Fitting a minibinder to the helical face of a DinB-like protein

A glutamate lies between two tyrosines, one helical turn from each, on the surface of a DinB-like domain-containing protein from Ferroacidibacillus organovorans. It places a negative charge in the middle of the site covered by the 64-residue, three-helix minibinder studied here. All the complexes are computer models, and every binding outcome is a prediction drawn from them rather than a measurement.

Target sequence: MFVTDKTMNLFLRISEYRVVGNYLPKVRRCLDSLNTQQLWEHETHEANSVGGILLHICEQFDRHTARYNQVGTVTAAGIEDYFPDMGLSPEELVAKIEETFTAWQRAIHELLSDESRVVDLFSIYHLIEHTSYHLGQIVDRVQRKTGESFQFVQKDLNERSLRAIVEDETVE

Starting binder: MYEFETAEELYEFLIEQHRDFVREHDMTPGVLLEHRAFMEEFLEDLGIDMTDMTDEEFYEYMYS

Predicted starting complex, target first:
Amino acid sequence: MFVTDKTMNLFLRISEYRVVGNYLPKVRRCLDSLNTQQLWEHETHEANSVGGILLHICEQFDRHTARYNQVGTVTAAGIEDYFPDMGLSPEELVAKIEETFTAWQRAIHELLSDESRVVDLFSIYHLIEHTSYHLGQIVDRVQRKTGESFQFVQKDLNERSLRAIVEDETVE
Amino acid sequence: MYEFETAEELYEFLIEQHRDFVREHDMTPGVLLEHRAFMEEFLEDLGIDMTDMTDEEFYEYMYS
Repeated sequence: MFVTDKTMNLFLRISEYRVVGNYLPKVRRCLDSLNTQQLWEHETHEANSVGGILLHICEQFDRHTARYNQVGTVTAAGIEDYFPDMGLSPEELVAKIEETFTAWQRAIHELLSDESRVVDLFSIYHLIEHTSYHLGQIVDRVQRKTGESFQFVQKDLNERSLRAIVEDETVE
Repeated sequence: MYEFETAEELYEFLIEQHRDFVREHDMTPGVLLEHRAFMEEFLEDLGIDMTDMTDEEFYEYMYS
């Protein structure tokens, strides 16, 4: 660990909380609203299915977990094109995502406990941002498909908060 | 590999990466709104002034 050990530990703790404590429940809620057909359908010939997007996310997390544990071979080159079609039910896919996120969380906990390990902050942040983008796609699509409003957005997005972050209102 | 000496360096890096990501992705309004919600919550959590917060207080905040 470097001079910023406290800050890096905070970043890792927030990352694991967001994935397991916030993103996973939202995924579960979205999947509760879909049947198997809706899970794997494509809105256009070129659009990925909800199931494909979620498996794409799982593959990204599995790559991270394997990297941190220094075990196994990372699956398939060209992850940017990996959006498979499968026949899993929503319940089966939720179970897979829960297992994937939980395994990733355990790997993060090991990074937190081993101060000799080098943490690739950019890689982890990119994982969070890219996952958030895909979850945004899923939430938007599921709400349109089902007519439901999950109201995840009511949590505090406003121009003043965004302006404070991007206008460098942070101290020193 | 990225190394940060201060929380300010980390926050500035994360803000810049988020702005670049949003700019590089031509999101529909619905996707943009949901993506911003996910990322703004994450960034807001990181923007909490940790100089006043003990590790125990942080755990209670995060896992309450």

The glutamate is the target's Glu129, and its neighbors are Tyr125 and Tyr133. The binder meets this surface mainly with its first two helices. Every mutation is in the binder, and each trial is made from, and compared with, the best design so far.

In the first trial, E34L produces much tighter predicted binding and is carried forward. Glu34, on the binder's second helix, lies against the target's Gly136 and Val139 and hydrogen-bonds to Gln143. Leucine gives up that bond, keeps the packing and also touches the target's Asp140. An uncharged side chain probably suits this nonpolar patch, with its acidic neighbor, better than a carboxylate does.

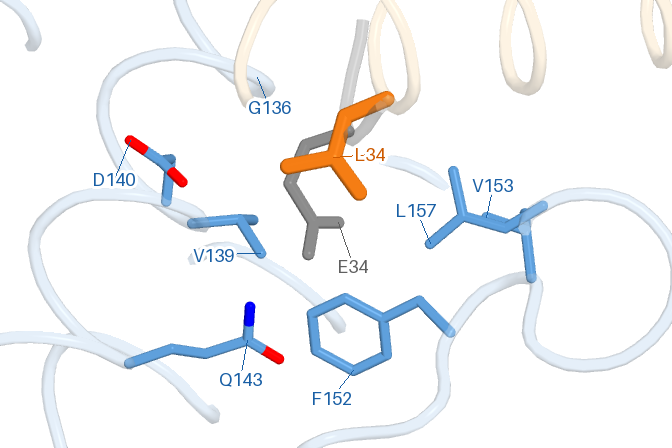
E34L near the target's Gly136, Val139 and Asp140, with the old side chain gray, the new one orange and target residues blue. Here and below, any dashes link polar atoms that lie close in one sampled model; the text goes by what most predictions agree on, which may be fewer bonds.

The variant combining V31E and D55E shows better predicted binding, and both mutations are kept. On the third helix, Glu55 forms a salt bridge with the target's Arg13, where the shorter aspartate has no lasting contact. On the second, Glu31 loses valine's contacts with the target's Tyr133 and Gly136 and sits near the like charge of Asp140. The bridge is a plausible source of the gain, but neither mutation is tested alone.

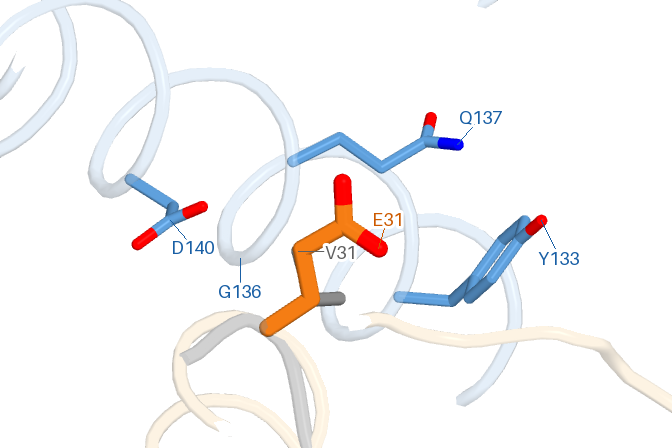
V31E beside the target's Tyr133, Gly136, Gln137 and Asp140.

Modeling Y2L suggests essentially unchanged binding, and Tyr2 stays. In the binder's opening loop, leucine trades the tyrosine's contact with the target's Phe122 for one with Met1. The backbone hydrogen bond to the target's Phe2 survives, so the ring itself seems dispensable.

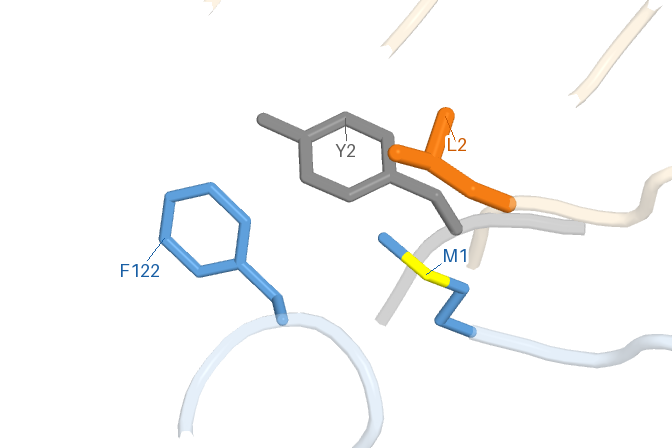
Y2L with the target's Met1 and Phe122.

With M62L on the binder, predicted affinity roughly matches the best design so far, which stands. Met62, on the third helix, touches the target's Ile14 and Tyr17, while leucine reaches only Tyr17. The binder's Phe58 gains a contact with the target's Leu10, perhaps offsetting the loss.

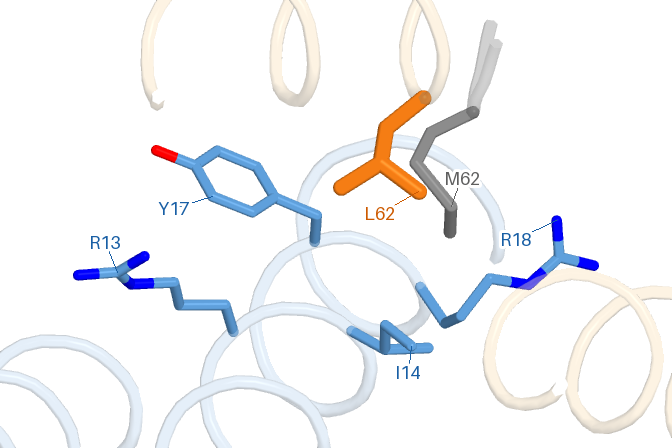
M62L near the target's Ile14 and Tyr17.

Taken together, M39I and E44K appear neutral for predicted binding and are set aside. Both lie on the second helix. Isoleucine keeps methionine's packing against the target's Tyr125, Ile128 and Glu129 but loses Ser132, and the binder shifts. Neither residue at position 44 holds a steady contact with the target.

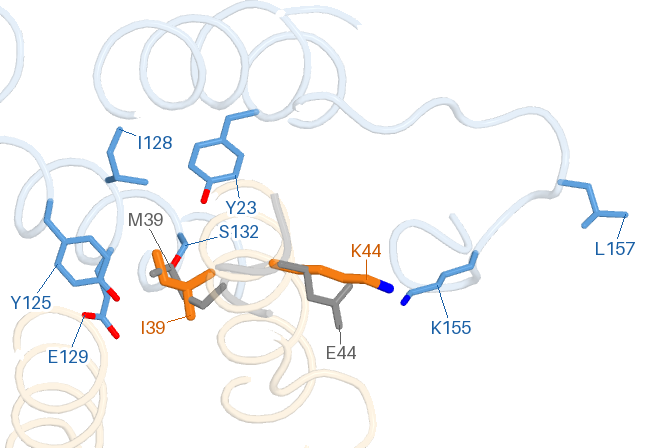
M39I and E44K, with target residues including Tyr125, Ile128, Glu129 and Ser132.

Pairing E40Y with Y63S leaves predicted binding about the same, and neither is kept. Tyr40, on the second helix, reaches the target's Ser161 and Ile165, where glutamate has no stable partner. On the third helix, Ser63 only grazes the target's Tyr17, against which Tyr63 rests. The gain and loss may cancel, or both may matter little.

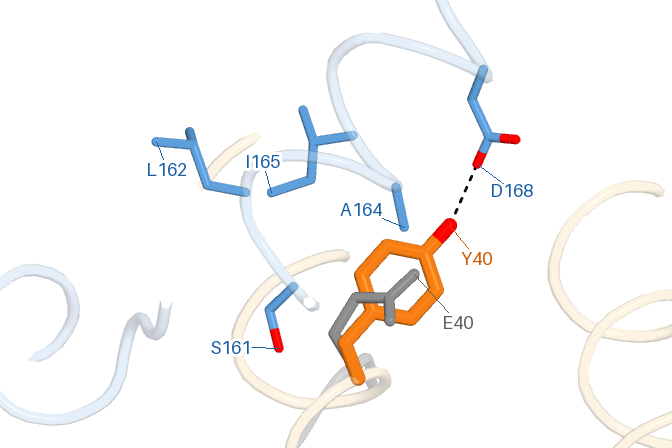
E40Y beside the target's Ser161 and Ile165.

The variant with D45N and M50L shows little change in predicted binding and is not retained. Late in the second helix, neutral Asn45 still touches the target's Ile14 but forfeits aspartate's salt bridge to Arg18. Leu50 keeps methionine's contact with the target's Leu10 and loses Ile14. That particular salt bridge does not appear essential.

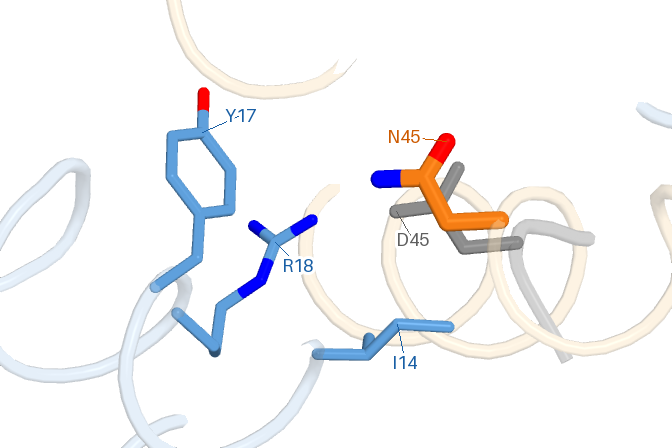
D45N near the target's Ile14, Tyr17 and Arg18.

Evaluating R36Q suggests about the same binding, so Arg36 remains. This second-helix arginine has no consistent target contact in the best design so far, while glutamine touches the target's Leu162. The added contact brings no evident benefit.

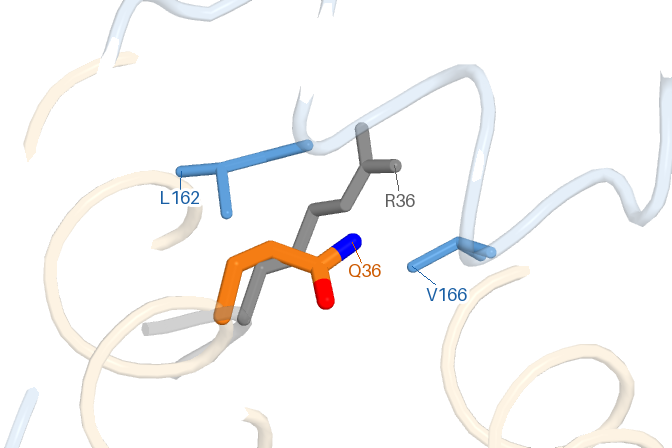
R36Q with the target's Leu162 and Val166.

With F42Y and E44K on the binder, predicted affinity rises, and both are carried forward. Phe42, on the second helix, nestles among the target's Phe11, Ile14, Ser15, Arg18, Tyr125 and Ile128. Tyrosine loses Phe11 but keeps the rest and adds a hydrogen bond to Ser15. Lys44 again finds no steady partner. A hydroxyl meeting the polar part of a largely nonpolar pocket is the likelier explanation, although the pairing leaves this unproven.

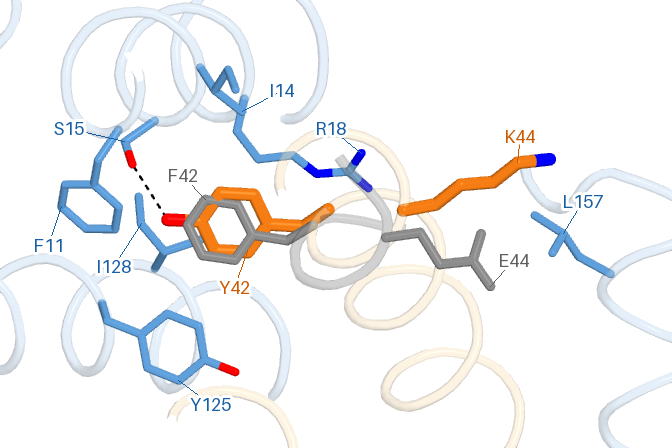
F42Y and E44K, with target residues including Ile14, Ser15, Arg18 and Tyr125.

Taken on its own, D26G appears to disfavor binding strongly in the model and is dropped. Asp26, in the loop between the first two helices, only brushes the target's Tyr133. With glycine that touch disappears, the binder shifts, and its Glu31 leaves the target's Asp140. So slight a contact hardly explains the loss; added flexibility may unsettle the loop that positions the helices.

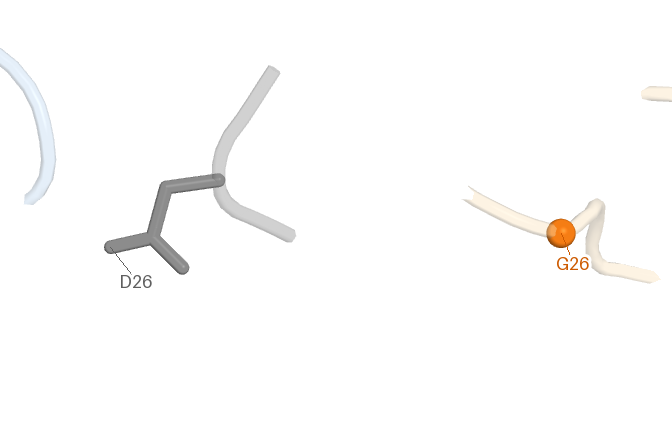
D26G, with the old binder laid onto the new pose and no target residue close enough to draw.

What Y11L produces is tighter predicted binding, and it joins the best design so far. Neither tyrosine nor leucine at this first-helix position makes sustained contact with the target. Elsewhere, the binder's Glu3 gains contact with the target's Phe2, and its Phe4 with Met1 and Phe122, while its Gln17 and Phe21 each lose a contact. The effect seems indirect, perhaps a better seating of the opening loop.

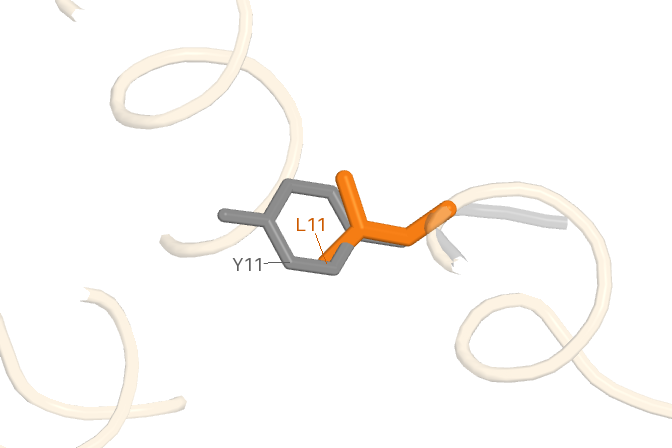
Y11L, with no target residue close enough to draw.

The H18V variant shows far poorer predicted binding and is discarded. His18, on the first helix, lies against the target's Glu129 and hydrogen-bonds to it. Valine is shorter and has no side-chain donor, so it would presumably leave the carboxylate without this partner. The variant yields no reliable binding arrangement, so its contacts cannot be read.

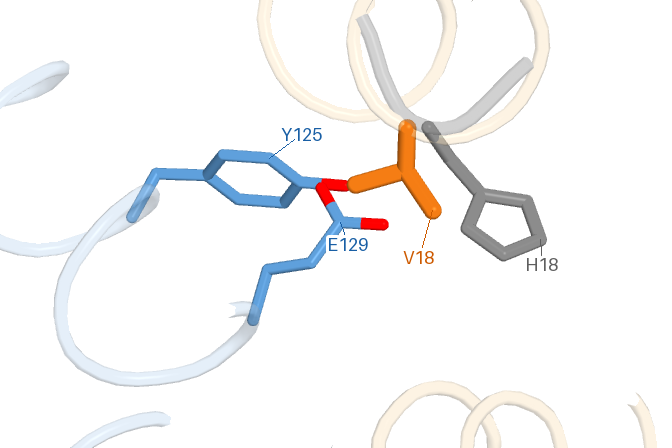
H18V laid onto the earlier design's pose, beside the target's Tyr125 and Glu129.

Assessing E31V with Y42F, both returns to starting residues, suggests poorer binding, and neither is adopted. Val31 recovers contact with the target's Tyr133 and Gly136 and removes the like charge near Asp140. Phe42 keeps the tyrosine's packing but cannot hydrogen-bond to the target's Ser15. The result fits a useful role for that bond, though position 31 could also contribute.

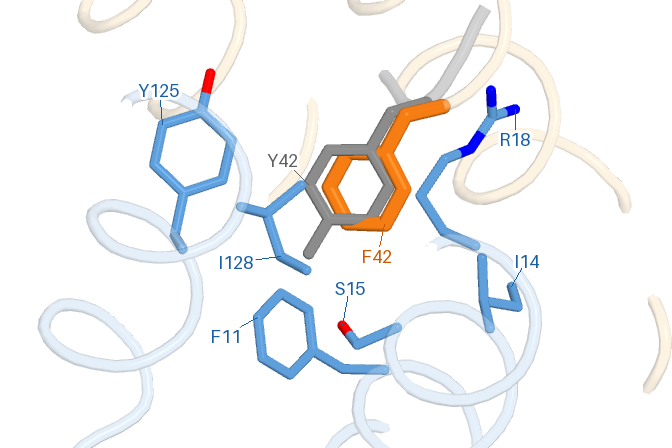
Y42F among the target's Phe11, Ile14, Ser15, Arg18, Tyr125 and Ile128.

With L34Y on the binder, predicted affinity is about level, and Leu34 stays. Tyrosine keeps the contacts with the target's Val139 and Asp140, exchanges Gly136 for Val153, and hydrogen-bonds to Gln143. Since the original glutamate also makes that bond yet fares much worse, uncharged bulk seems to count for more here than the bond does.

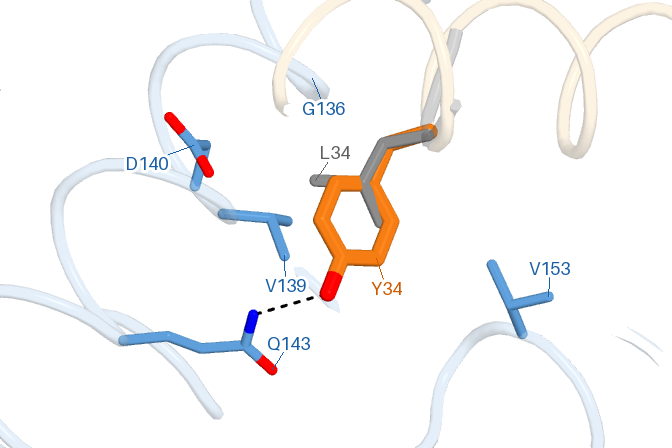
L34Y near the target's Val139, Asp140, Gln143 and Val153.

Together, Y2R and F21I appear to disfavor binding in the model and are not kept. Arg2 loses tyrosine's packing on the target's Phe122. On the first helix, Phe21 spreads across the target's Glu129, His130 and Tyr133, whereas isoleucine merely skims His126, and the binder moves. Because position 2 earlier tolerates losing its ring, suspicion falls on F21I, but the arginine's charge is not tested separately.

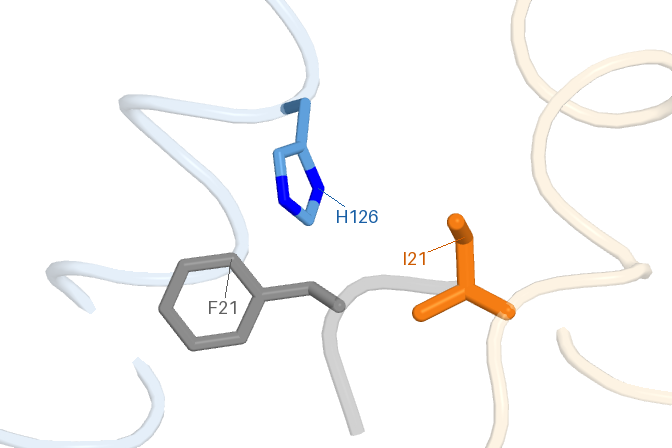
F21I near the target's His126, with the old binder laid onto the new pose.

Combining H35F and Y42F produces much weaker predicted binding, and both are left behind. His35, on the second helix, hydrogen-bonds to the target's Glu129, Ser132 and the backbone of Tyr133. Phenylalanine touches the same residues but bonds to none. The binder shifts, and its His18 also loses its bond to Glu129. Phe42 regains the target's Phe11 and gives up the Ser15 bond. The drop exceeds that of the other trial containing Y42F, which points toward the histidine without isolating it.

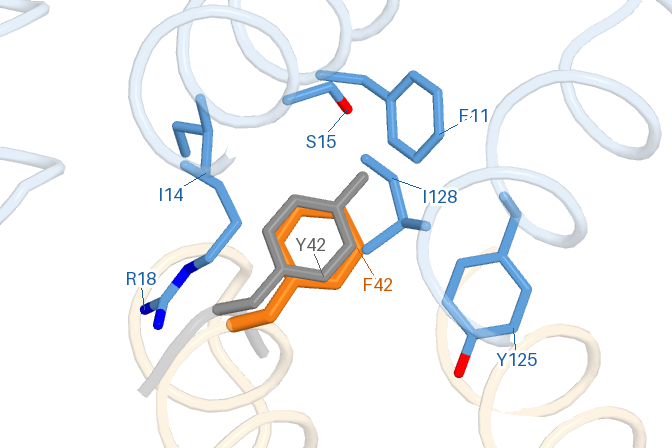
Y42F in the pocket lined by the target's Phe11, Ile14, Ser15 and Tyr125.

The L34G variant shows far poorer predicted binding and is not taken up. Glycine scarcely reaches the target's Gly136 and abandons leucine's contacts with Val139 and Asp140, while the binder changes position. Removing the side chain probably leaves the patch uncovered, and glycine may also weaken the helix.

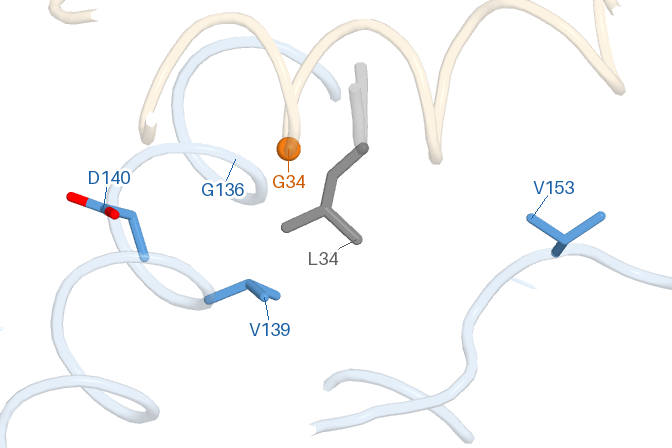
L34G beside the target's Gly136, Val139, Asp140 and Val153.

Modeling L46F suggests poorer binding, so Leu46 remains. Late in the second helix, both side chains rest on the target's Phe11 and Ile14. With phenylalanine, however, the binder shifts, and its Phe4 and Leu14 lose the target's Phe122. The larger ring may fit only by displacing the binder.

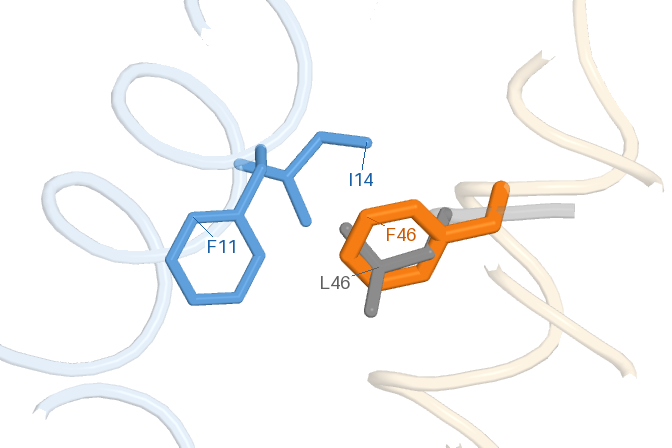
L46F against the target's Phe11 and Ile14.

The best design overall carries Y11L, V31E, E34L, F42Y, E44K and D55E. It is predicted to bind far better than the starting design, with a confidently modeled interface.

Final binder: MYEFETAEELLEFLIEQHRDFVREHDMTPGELLLHRAFMEEYLKDLGIDMTDMTEEEFYEYMYS

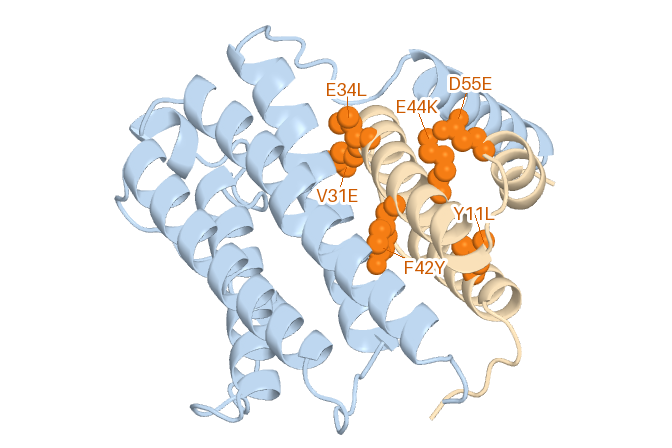
The whole final complex, with the target pale blue, the binder pale orange and side chains that differ from the start as orange spheres.

The predictions favor a binder that gives the target's Glu129 hydrogen-bonding partners, here His18 and His35, and surrounds them with nonpolar packing. Binder position 34 calls for a substantial uncharged side chain, leucine or tyrosine, over the target's Val139. Position 42 appears best served by tyrosine, whose ring fills the pocket by the target's Ile14 and Tyr125 while its hydroxyl reaches Ser15. The evidence for His35 and Tyr42 comes from paired mutations, as does that for an aromatic ring at position 21. Leucine is preferred to phenylalanine at 46 and, away from the interface, to tyrosine at 11.

The models argue against glutamate or glycine at binder position 34, glycine at loop position 26, and nonpolar replacements for the two histidines that face the target's Glu129. Extra contacts toward the rim, as from positions 36 and 40, bring no clear predicted gain.